Q: The target is a PqqD family protein from bacteria, and the binder is a nanobody. Everything said here about binding rests on scores computed from predicted structures, not on measurements. Both chains are numbered straight through from their first residue, with no antibody numbering scheme.
Target sequence: MNKRYKGEEKMINMYGIVPRPCVLSETDSDGKIVLLKPKFKSAFTLKFLAPLSRHKDYKIHLDEVGSAIWKRIDGKMNTGKIAEEISREFGDNVDPVFERVGTFIQQLKYAKLIEY
Starting nanobody: DVQLVESGGGVVQPGGSLRLSCVASGYTFDFKKMGWYRQAPGKEREKVAHINISGSTNYADSAKGRFTISRDESKNTVYLQMNSLRPEDTAAYYCRADPLYINEEYWGQGTLVTVSS

A model of the two together, with the target as the first chain:
Amino acid sequence: MNKRYKGEEKMINMYGIVPRPCVLSETDSDGKIVLLKPKFKSAFTLKFLAPLSRHKDYKIHLDEVGSAIWKRIDGKMNTGKIAEEISREFGDNVDPVFERVGTFIQQLKYAKLIEY
Amino acid sequence: DVQLVESGGGVVQPGGSLRLSCVASGYTFDFKKMGWYRQAPGKEREKVAHINISGSTNYADSAKGRFTISRDESKNTVYLQMNSLRPEDTAAYYCRADPLYINEEYWGQGTLVTVSS
């Protein structure tokens, strides 16, 4: 099997992946996304440890492209379609877009920020 | 959460060599940039070397010609080969990684390099 077939299978598999968010987010003044990952998960730790901490959530600041990807993570759009739209929006600056978007989606899932 | 683990520090004599390694734990990442900083006692942390996602390298003037940054094919491990070490290279060396699409920076705990007779 040559590398063209493996690359085509990888891209086809992305069309079967429909991610949805697991965390809340907010939009900053520049229109970029900030993800809000809870620091404390249980009612006990929220009640007793959070007042002692300077941060109740870990904030994860996305850049322009990361924000554009996150806005399309809605439980409806598949990852292949997301990569197509990011390619159209940002052009050659994001190439190879399927590989990079796919890796970013996998990283978000590993960090438990999305699910699919 | 990204965790970076450095290794390879130690005590060497002037003119010696060390190879530092930094492993990003847990999963494959695309990084905008990975690299090395150092901090000697009483000094500010300073850049030593970076390697970006395309493989292009950048070195501080103090490192040029003596240090080489590289990474493995998985791109989750970065190395700093340090040759012709001098006493002024004595510092804690820290790995830094800037993930793609995220405006965050991640740091390792550091590995100590001591260059003395």
How does the starting design sit on the target?

A: In the model it uses CDR1 and CDR3, with CDR2 close by. The centre is Y101 in CDR3, whose ring lies against the target's V65, G66, I69, R100 and F104 while its backbone pairs with the backbone of D63. Beside it, L100 rests on the target's R100, I102 on F104, and N103 pairs backbone to backbone with H61. E104 touches I60 and hydrogen-bonds to the backbone of H61. In CDR1, Y27, T28 and F29 meet Q107, D30 meets T103, and K32 forms a salt bridge with D63.

Q: The first round changes CDR1 and CDR2 together: D30R+I53F. Relative to the incumbent, would it be expected to raise or lower binding?

A: Neither; it is predicted to leave binding about unchanged, so the starting design remains the incumbent. R30 gains a salt bridge with the target's E99 and a hydrogen bond from its backbone to Q107. F53 lies on E99, R100 and T103, where I53 only grazed R100. But K32 loses its salt bridge with D63, and E104 its hydrogen bond to the backbone of H61. The new contacts may simply be offset by the lost ones.

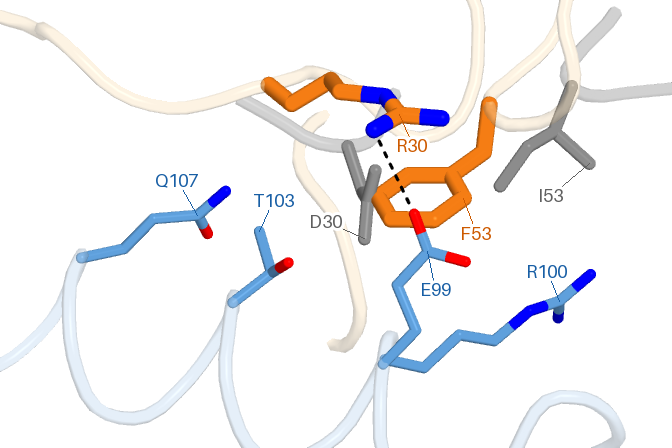
Close-up of D30R+I53F with the target's E99, R100, T103 and Q107; the old side chains are gray, the new ones orange and the target's residues blue. Throughout, dashed lines are the polar contacts of just the one model drawn; some don't hold up in repeat predictions, and the text doesn't count them.

Q: Next, two CDR3 substitutions on the starting design: Y101A+E104V. Is a gain or a loss in binding predicted?

A: A loss, and a large one by prediction; the incumbent stays. The model no longer settles on a definite interface, so there are no new contacts to compare. Alanine has no ring to cover V65, G66, I69 and F104, which probably matters, and valine cannot make E104's side-chain hydrogen bond to the backbone of H61. The pair doesn't show how much each change costs.

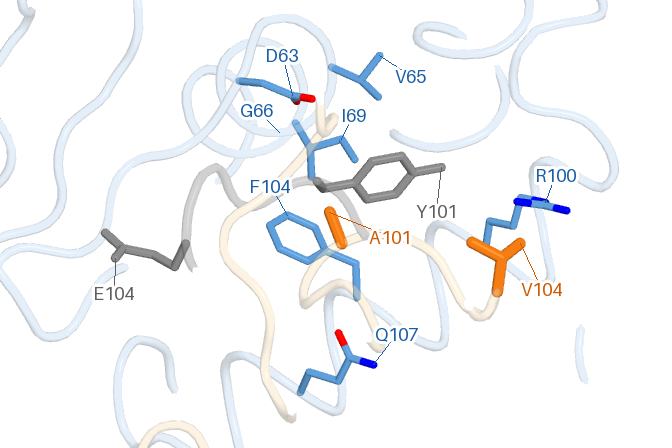
Close-up of Y101A+E104V with the target's D63, V65, G66, I69, R100, F104 and Q107.

Q: And the residues on either side of Y101: with L100A+N103P, is the binder predicted to become less sticky toward the target?

A: Yes, far less sticky, according to the prediction, and the incumbent is kept. Again no binding arrangement can be trusted. L100 had covered the target's R100, and N103 had paired its backbone with H61 while touching D63. Proline is a poor fit where a backbone hydrogen bond counts, and alanine offers less surface than leucine. Either could contribute, and the round can't separate them.

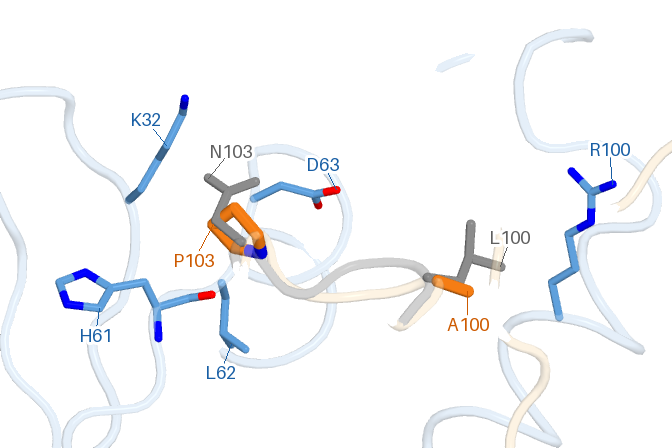
Close-up of L100A+N103P, laid onto the earlier design's pose, with the target's K32, H61, L62, D63 and R100.

Q: Glycine at two CDR3 positions, then: is Y101G+N103G predicted to weaken or strengthen binding?

A: It weakens it greatly in the predictions, so the starting design still leads. The model offers no dependable interface. Glycine has no side chain, so the contacts Y101 made with the hydrophobic patch and those of N103's side chain have nothing to replace them. That is a likely reason, though the two losses come together.

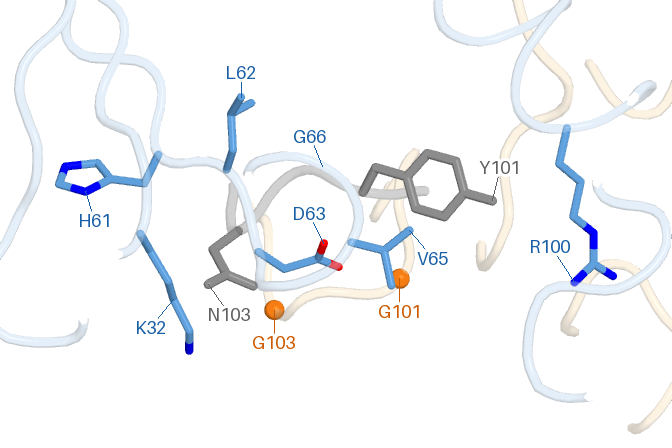
Close-up of Y101G+N103G, laid onto the earlier design's pose, with the target's K32, H61, L62, D63, V65, G66 and R100.

Q: Now one substitution in CDR2 and one in CDR3. Does I53L+I102V represent a predicted improvement in binding?

A: No, a regression is predicted, plain but not drastic, and the incumbent stands. L53 brushes the target's R100 just as I53 did. At 102, isoleucine's firm contact with F104 gives way to light touches on I60, H61, L62, D63 and F104. Valine is the smaller side chain and may fill the space less well, which makes I102V the likelier cause, not a proven one.

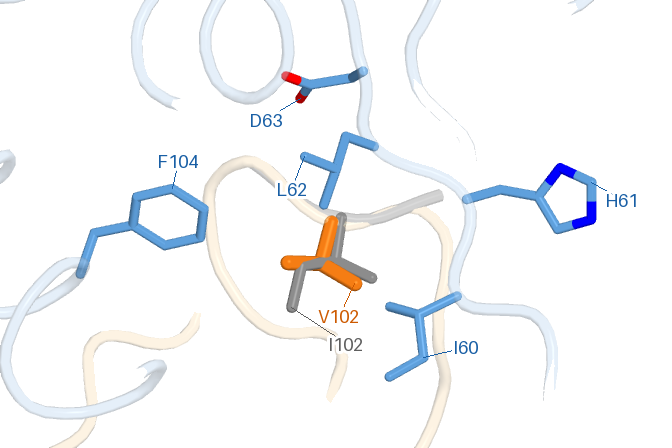
Close-up of I102V with the target's I60, H61, L62, D63 and F104.

Q: What about Y27M+Y101V, one substitution in CDR1 and one in CDR3? Would it be expected to raise or lower binding?

A: It is predicted to lower it, and by a wide margin; it isn't carried forward. No clear interface survives. V101 is hydrophobic like the patch it faces, but it is smaller than tyrosine and has no aromatic ring, so greasiness alone may not be enough there. Y27's contact with Q107 is also put at risk, and its share of the damage is unknown.

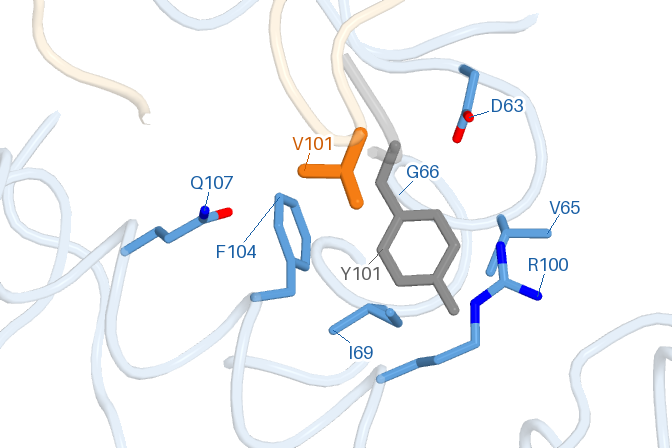
Close-up of Y101V with the target's D63, V65, G66, I69, R100, F104 and Q107.

Q: Staying in CDR1, is G26F+F29H predicted to be a gain or a loss?

A: Neither one; predicted binding is about the same, and the incumbent is unchanged. G26 had no steady contact, and F26 only grazes the target's Y110. H29 stays against Q107, as F29 did, and adds a hydrogen bond to it. Histidine is aromatic and polar, which suits a glutamine neighbour, but the extra bond brings no visible advantage.

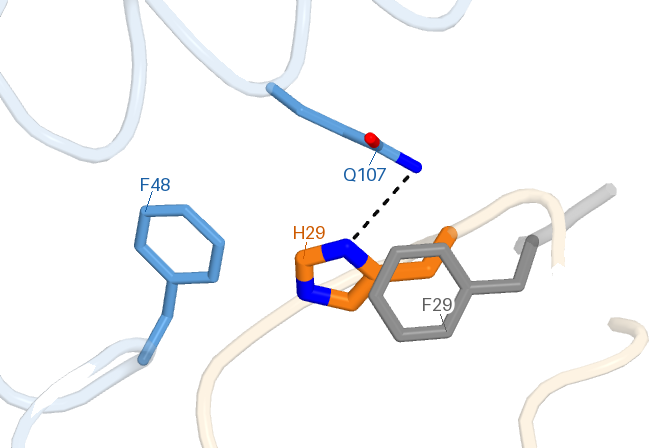
Close-up of F29H with the target's F48 and Q107.

Q: Now L100D+Y101F in CDR3. Is the binder predicted to become less sticky?

A: No, it is predicted to become stickier, and this variant is the new incumbent. D100 forms a salt bridge with the target's R100, where leucine made only a nonpolar contact. F101 keeps everything Y101 had: the backbone pairing with D63 and the contacts with V65, G66, I69, R100 and F104. E104's hydrogen bond to the backbone of H61 is lost. The opposite charge facing R100 is the most visible gain, though the effect of Y101F isn't isolated.

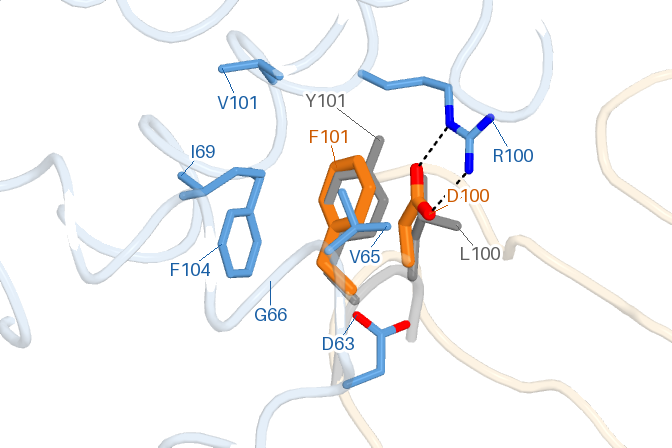
Close-up of L100D+Y101F with the target's D63, V65, G66, I69, R100, V101 and F104.

Q: On that new incumbent, is F29L+F101S predicted to weaken or strengthen binding?

A: It weakens it severely, the predictions say, so F29 and F101 stay in place. The modelled interface can't be relied on. Serine is small and polar, a poor match for the hydrophobic surface that F101 covers. F29L also removes a ring that sat on Q107, and its part can't be told apart.

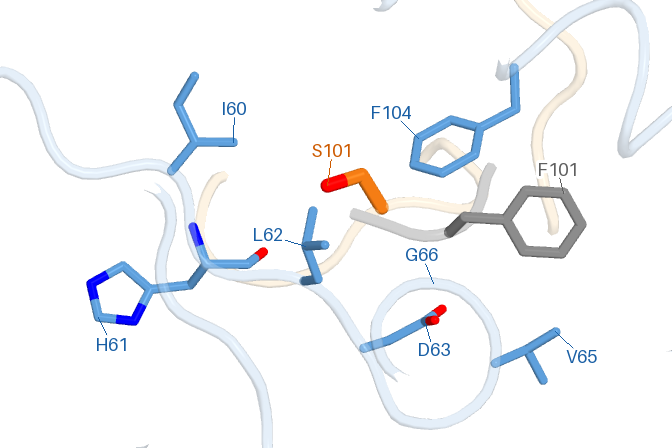
Close-up of F101S, laid onto the earlier design's pose, with the target's I60, H61, L62, D63, V65, G66 and F104.

Q: The same two positions with other residues: does F29Q+F101E represent a predicted improvement?

A: No, a steep regression is expected, and the incumbent holds. Once more the model commits to no interface. E101 would place a charge against V65, I69 and F104, which is unfavourable for a hydrophobic contact. The target's R100 is nearby, yet that opposite charge evidently doesn't rescue the pair. Q29 may add to the harm.

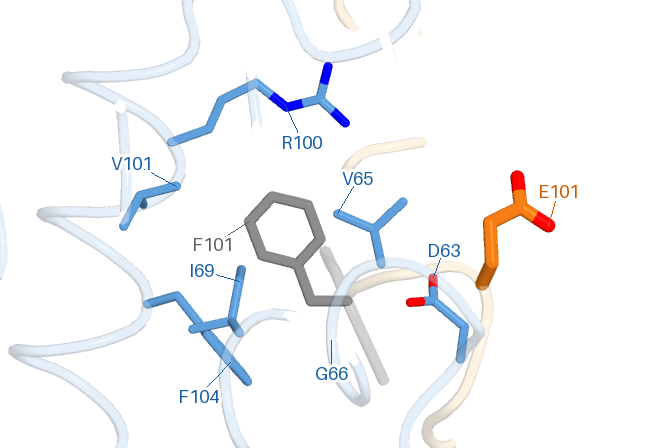
Close-up of F101E, laid onto the earlier design's pose, with the target's D63, V65, G66, I69, R100, V101 and F104.

Q: D30R returns, this time with a change at the start of CDR3: D30R+D98L. Would it be expected to raise or lower binding?

A: Raise it, most likely; the variant is predicted to do better and becomes the incumbent. D30 had only a slight touch on T103. R30 makes a salt bridge with the target's E99, rests on T103, and hydrogen-bonds through its backbone to Q107. Y27 now hydrogen-bonds to the backbone of Q107 and meets Y110. Position 98 has no steady contact before or after. Swapping a negative charge for a positive one near E99 is a sensible reason, but any indirect effect of L98 is unresolved.

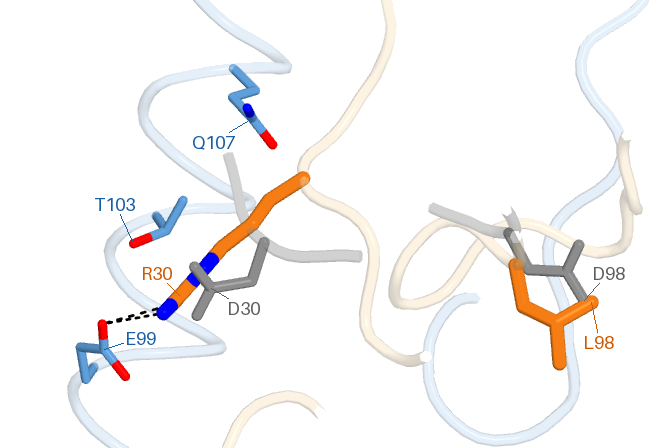
Close-up of D30R+D98L with the target's E99, T103 and Q107.

Q: Two more CDR1 substitutions on this incumbent: is F29S+K32D predicted to be a gain or a loss?

A: A loss, a plain one in the predictions, and neither change is kept. F29 now reaches F104, Q107 and L108; S29 keeps only a hydrogen bond to Q107. D32 trades the salt bridge with D63 for one with R100. R30 shifts onto E99 and R100 and loses its backbone hydrogen bond to Q107. Serine's missing hydrophobic surface is a likely cost, while K32D's own effect stays open.

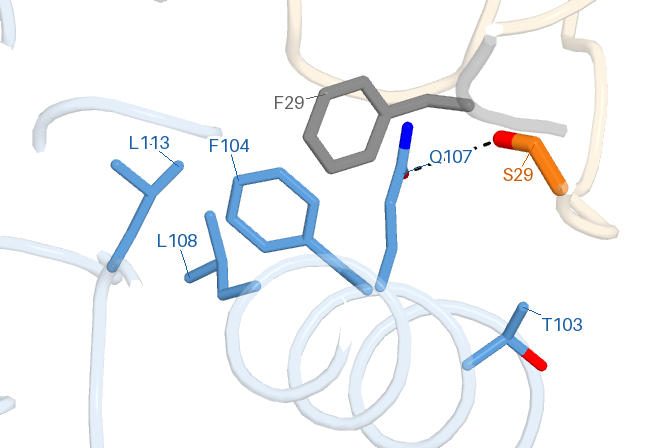
Close-up of F29S with the target's T103, F104, Q107, L108 and L113.

Q: With R30N+I102V, is the binder predicted to become less sticky?

A: Yes, less sticky by prediction, so R30 and I102 remain. N30 still touches T103, but it has no charge to pair with E99, and the backbone hydrogen bond to Q107 goes too. V102 again swaps firm contact, here with I60 and F104, for scattered light touches. Y27 loses its hydrogen bond to the backbone of Q107 and F29 its contact with F104. Both substitutions could plausibly hurt.

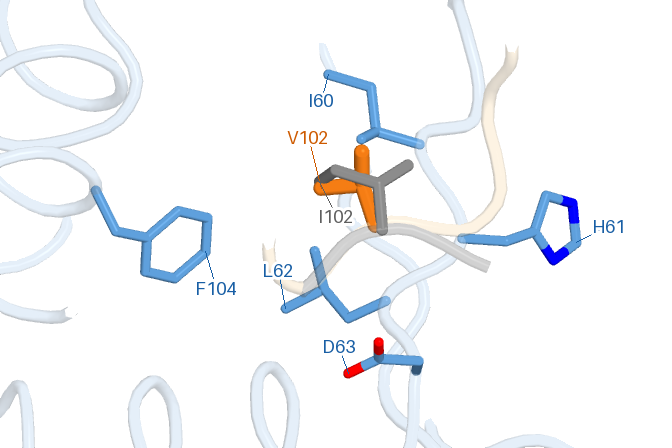
Close-up of I102V with the target's I60, H61, L62, D63 and F104.

Q: Is F101I+N103T predicted to weaken or strengthen binding?

A: It weakens it drastically, on the computed evidence, and the incumbent stays. No settled interface is modelled. Isoleucine is hydrophobic but not aromatic, so it may not replace the ring over V65, G66, I69 and F104. T103 also alters the residue that pairs with H61, and the blame can't be divided.

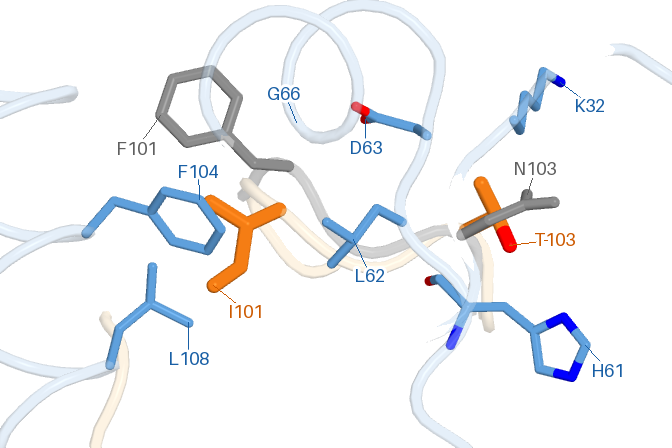
Close-up of F101I+N103T, laid onto the earlier design's pose, with the target's K32, H61, L62, D63, G66, F104 and L108.

Q: And D100G+F101Y, which puts back the original tyrosine beside a glycine: a predicted improvement?

A: No, a large regression is predicted, and it is set aside. The model gives no interface to trust. Y101 served in the starting design beside L100, so tyrosine is not ruled out in itself. G100 cannot form the salt bridge with the target's R100, which is the more obvious loss, but the pair leaves the question open.

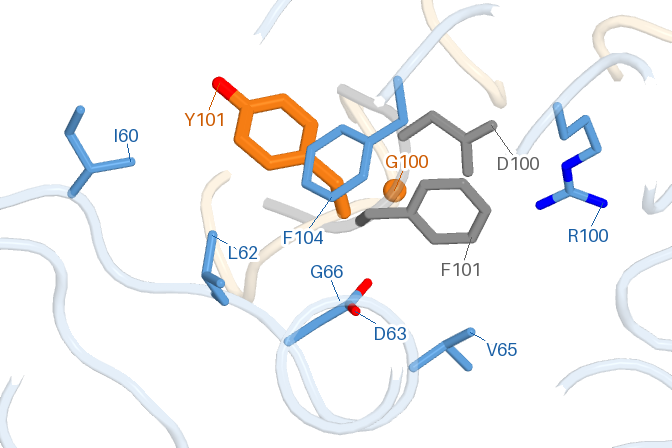
Close-up of D100G+F101Y, laid onto the earlier design's pose, with the target's I60, L62, D63, V65, G66, R100 and F104.

Q: Would F29L+D100E, which keeps the negative charge at 100, be expected to raise or lower binding?

A: It is predicted to lower it, and by a lot; the incumbent is retained. E100 still makes a salt bridge with R100. L29, however, touches only Q107, losing F104 and L108. R30 ends up near the like-charged R100 and drops its backbone hydrogen bond to Q107, and I53 leaves R100. The lost contacts fit the direction, but don't fully explain so large a fall.

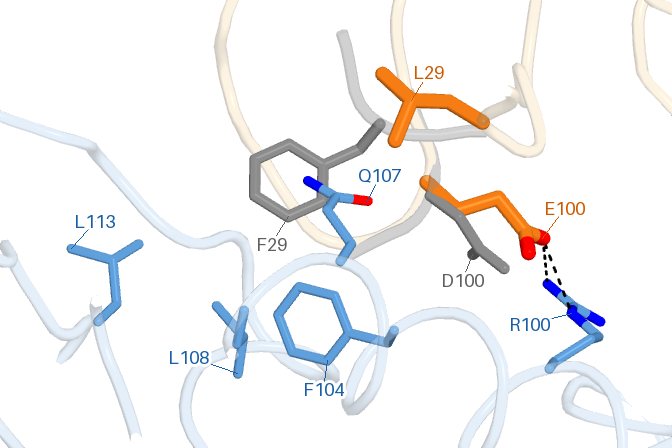
Close-up of F29L+D100E with the target's R100, F104, Q107, L108 and L113.

Q: Then N103D+E104K, at the end of CDR3: a predicted gain or a loss?

A: A gain, according to the predictions, and this variant takes over as the incumbent. D103 keeps the backbone pairing with H61 and the contacts with H61 and D63, and adds a salt bridge with the target's own K32. E104 had only touched H61 lightly, and K104 has no steady contact. The new pairing of opposite charges is the likeliest reason, though E104K isn't tested alone.

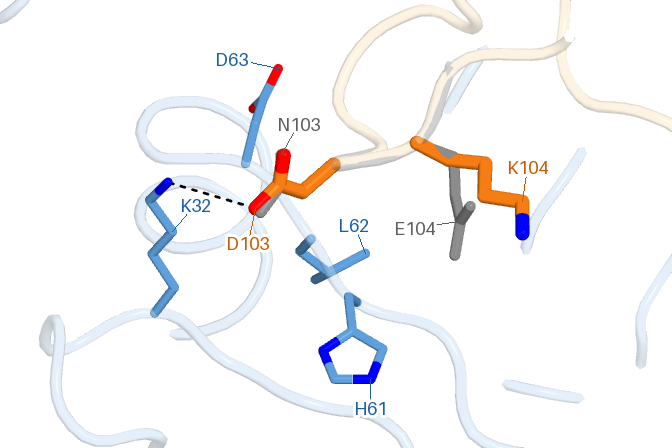
Close-up of N103D+E104K with the target's K32, H61, L62 and D63.

Q: Which design stands at the end, and how does it compare with the start?

A: The last incumbent is the overall best, and is predicted to bind far better than the starting design. It carries D30R, D98L, L100D, Y101F, N103D and E104K.
Final nanobody: DVQLVESGGGVVQPGGSLRLSCVASGYTFRFKKMGWYRQAPGKEREKVAHINISGSTNYADSAKGRFTISRDESKNTVYLQMNSLRPEDTAAYYCRALPDFIDKEYWGQGTLVTVSS

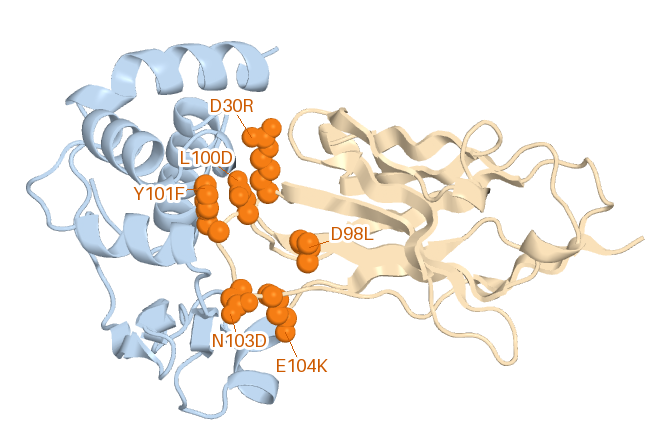
The whole final complex, with the target pale blue, the binder pale orange and the side chains that differ from the start shown as orange spheres.

Q: So what does this target want from a binder?

A: The predictions favor an aromatic residue at 101, set against V65, G66, I69, R100 and F104. Phenylalanine holds that place in the best design and tyrosine in the starting one, while alanine, glycine, valine, serine, glutamate and isoleucine all fall far behind, each alongside another substitution.

Around that ring, they favor charges opposite to the target's: aspartate at 100 for R100, arginine at 30 for E99, aspartate at 103 for K32. A matching charge isn't a guarantee, since D30R+I53F gains nothing and F29L+D100E fares far worse with its salt bridge intact. At 103, asparagine also serves, while proline, glycine and threonine appear only in losing pairs. The binder's K32 pairs with D63 and seems worth keeping, though its value is never isolated.

Isoleucine looks best at 102, as both pairs containing valine do worse. At 29, phenylalanine is the safe choice: histidine is tolerated in the starting design, while leucine, glutamine and serine occur only in losing pairs. Positions 98 and 104 make no steady contact in the final model, so the case for L98 and K104 is weaker.

What the predictions advise against is replacing the ring at 101 with a small, polar, charged or merely greasy side chain, and giving up the charge partners around it.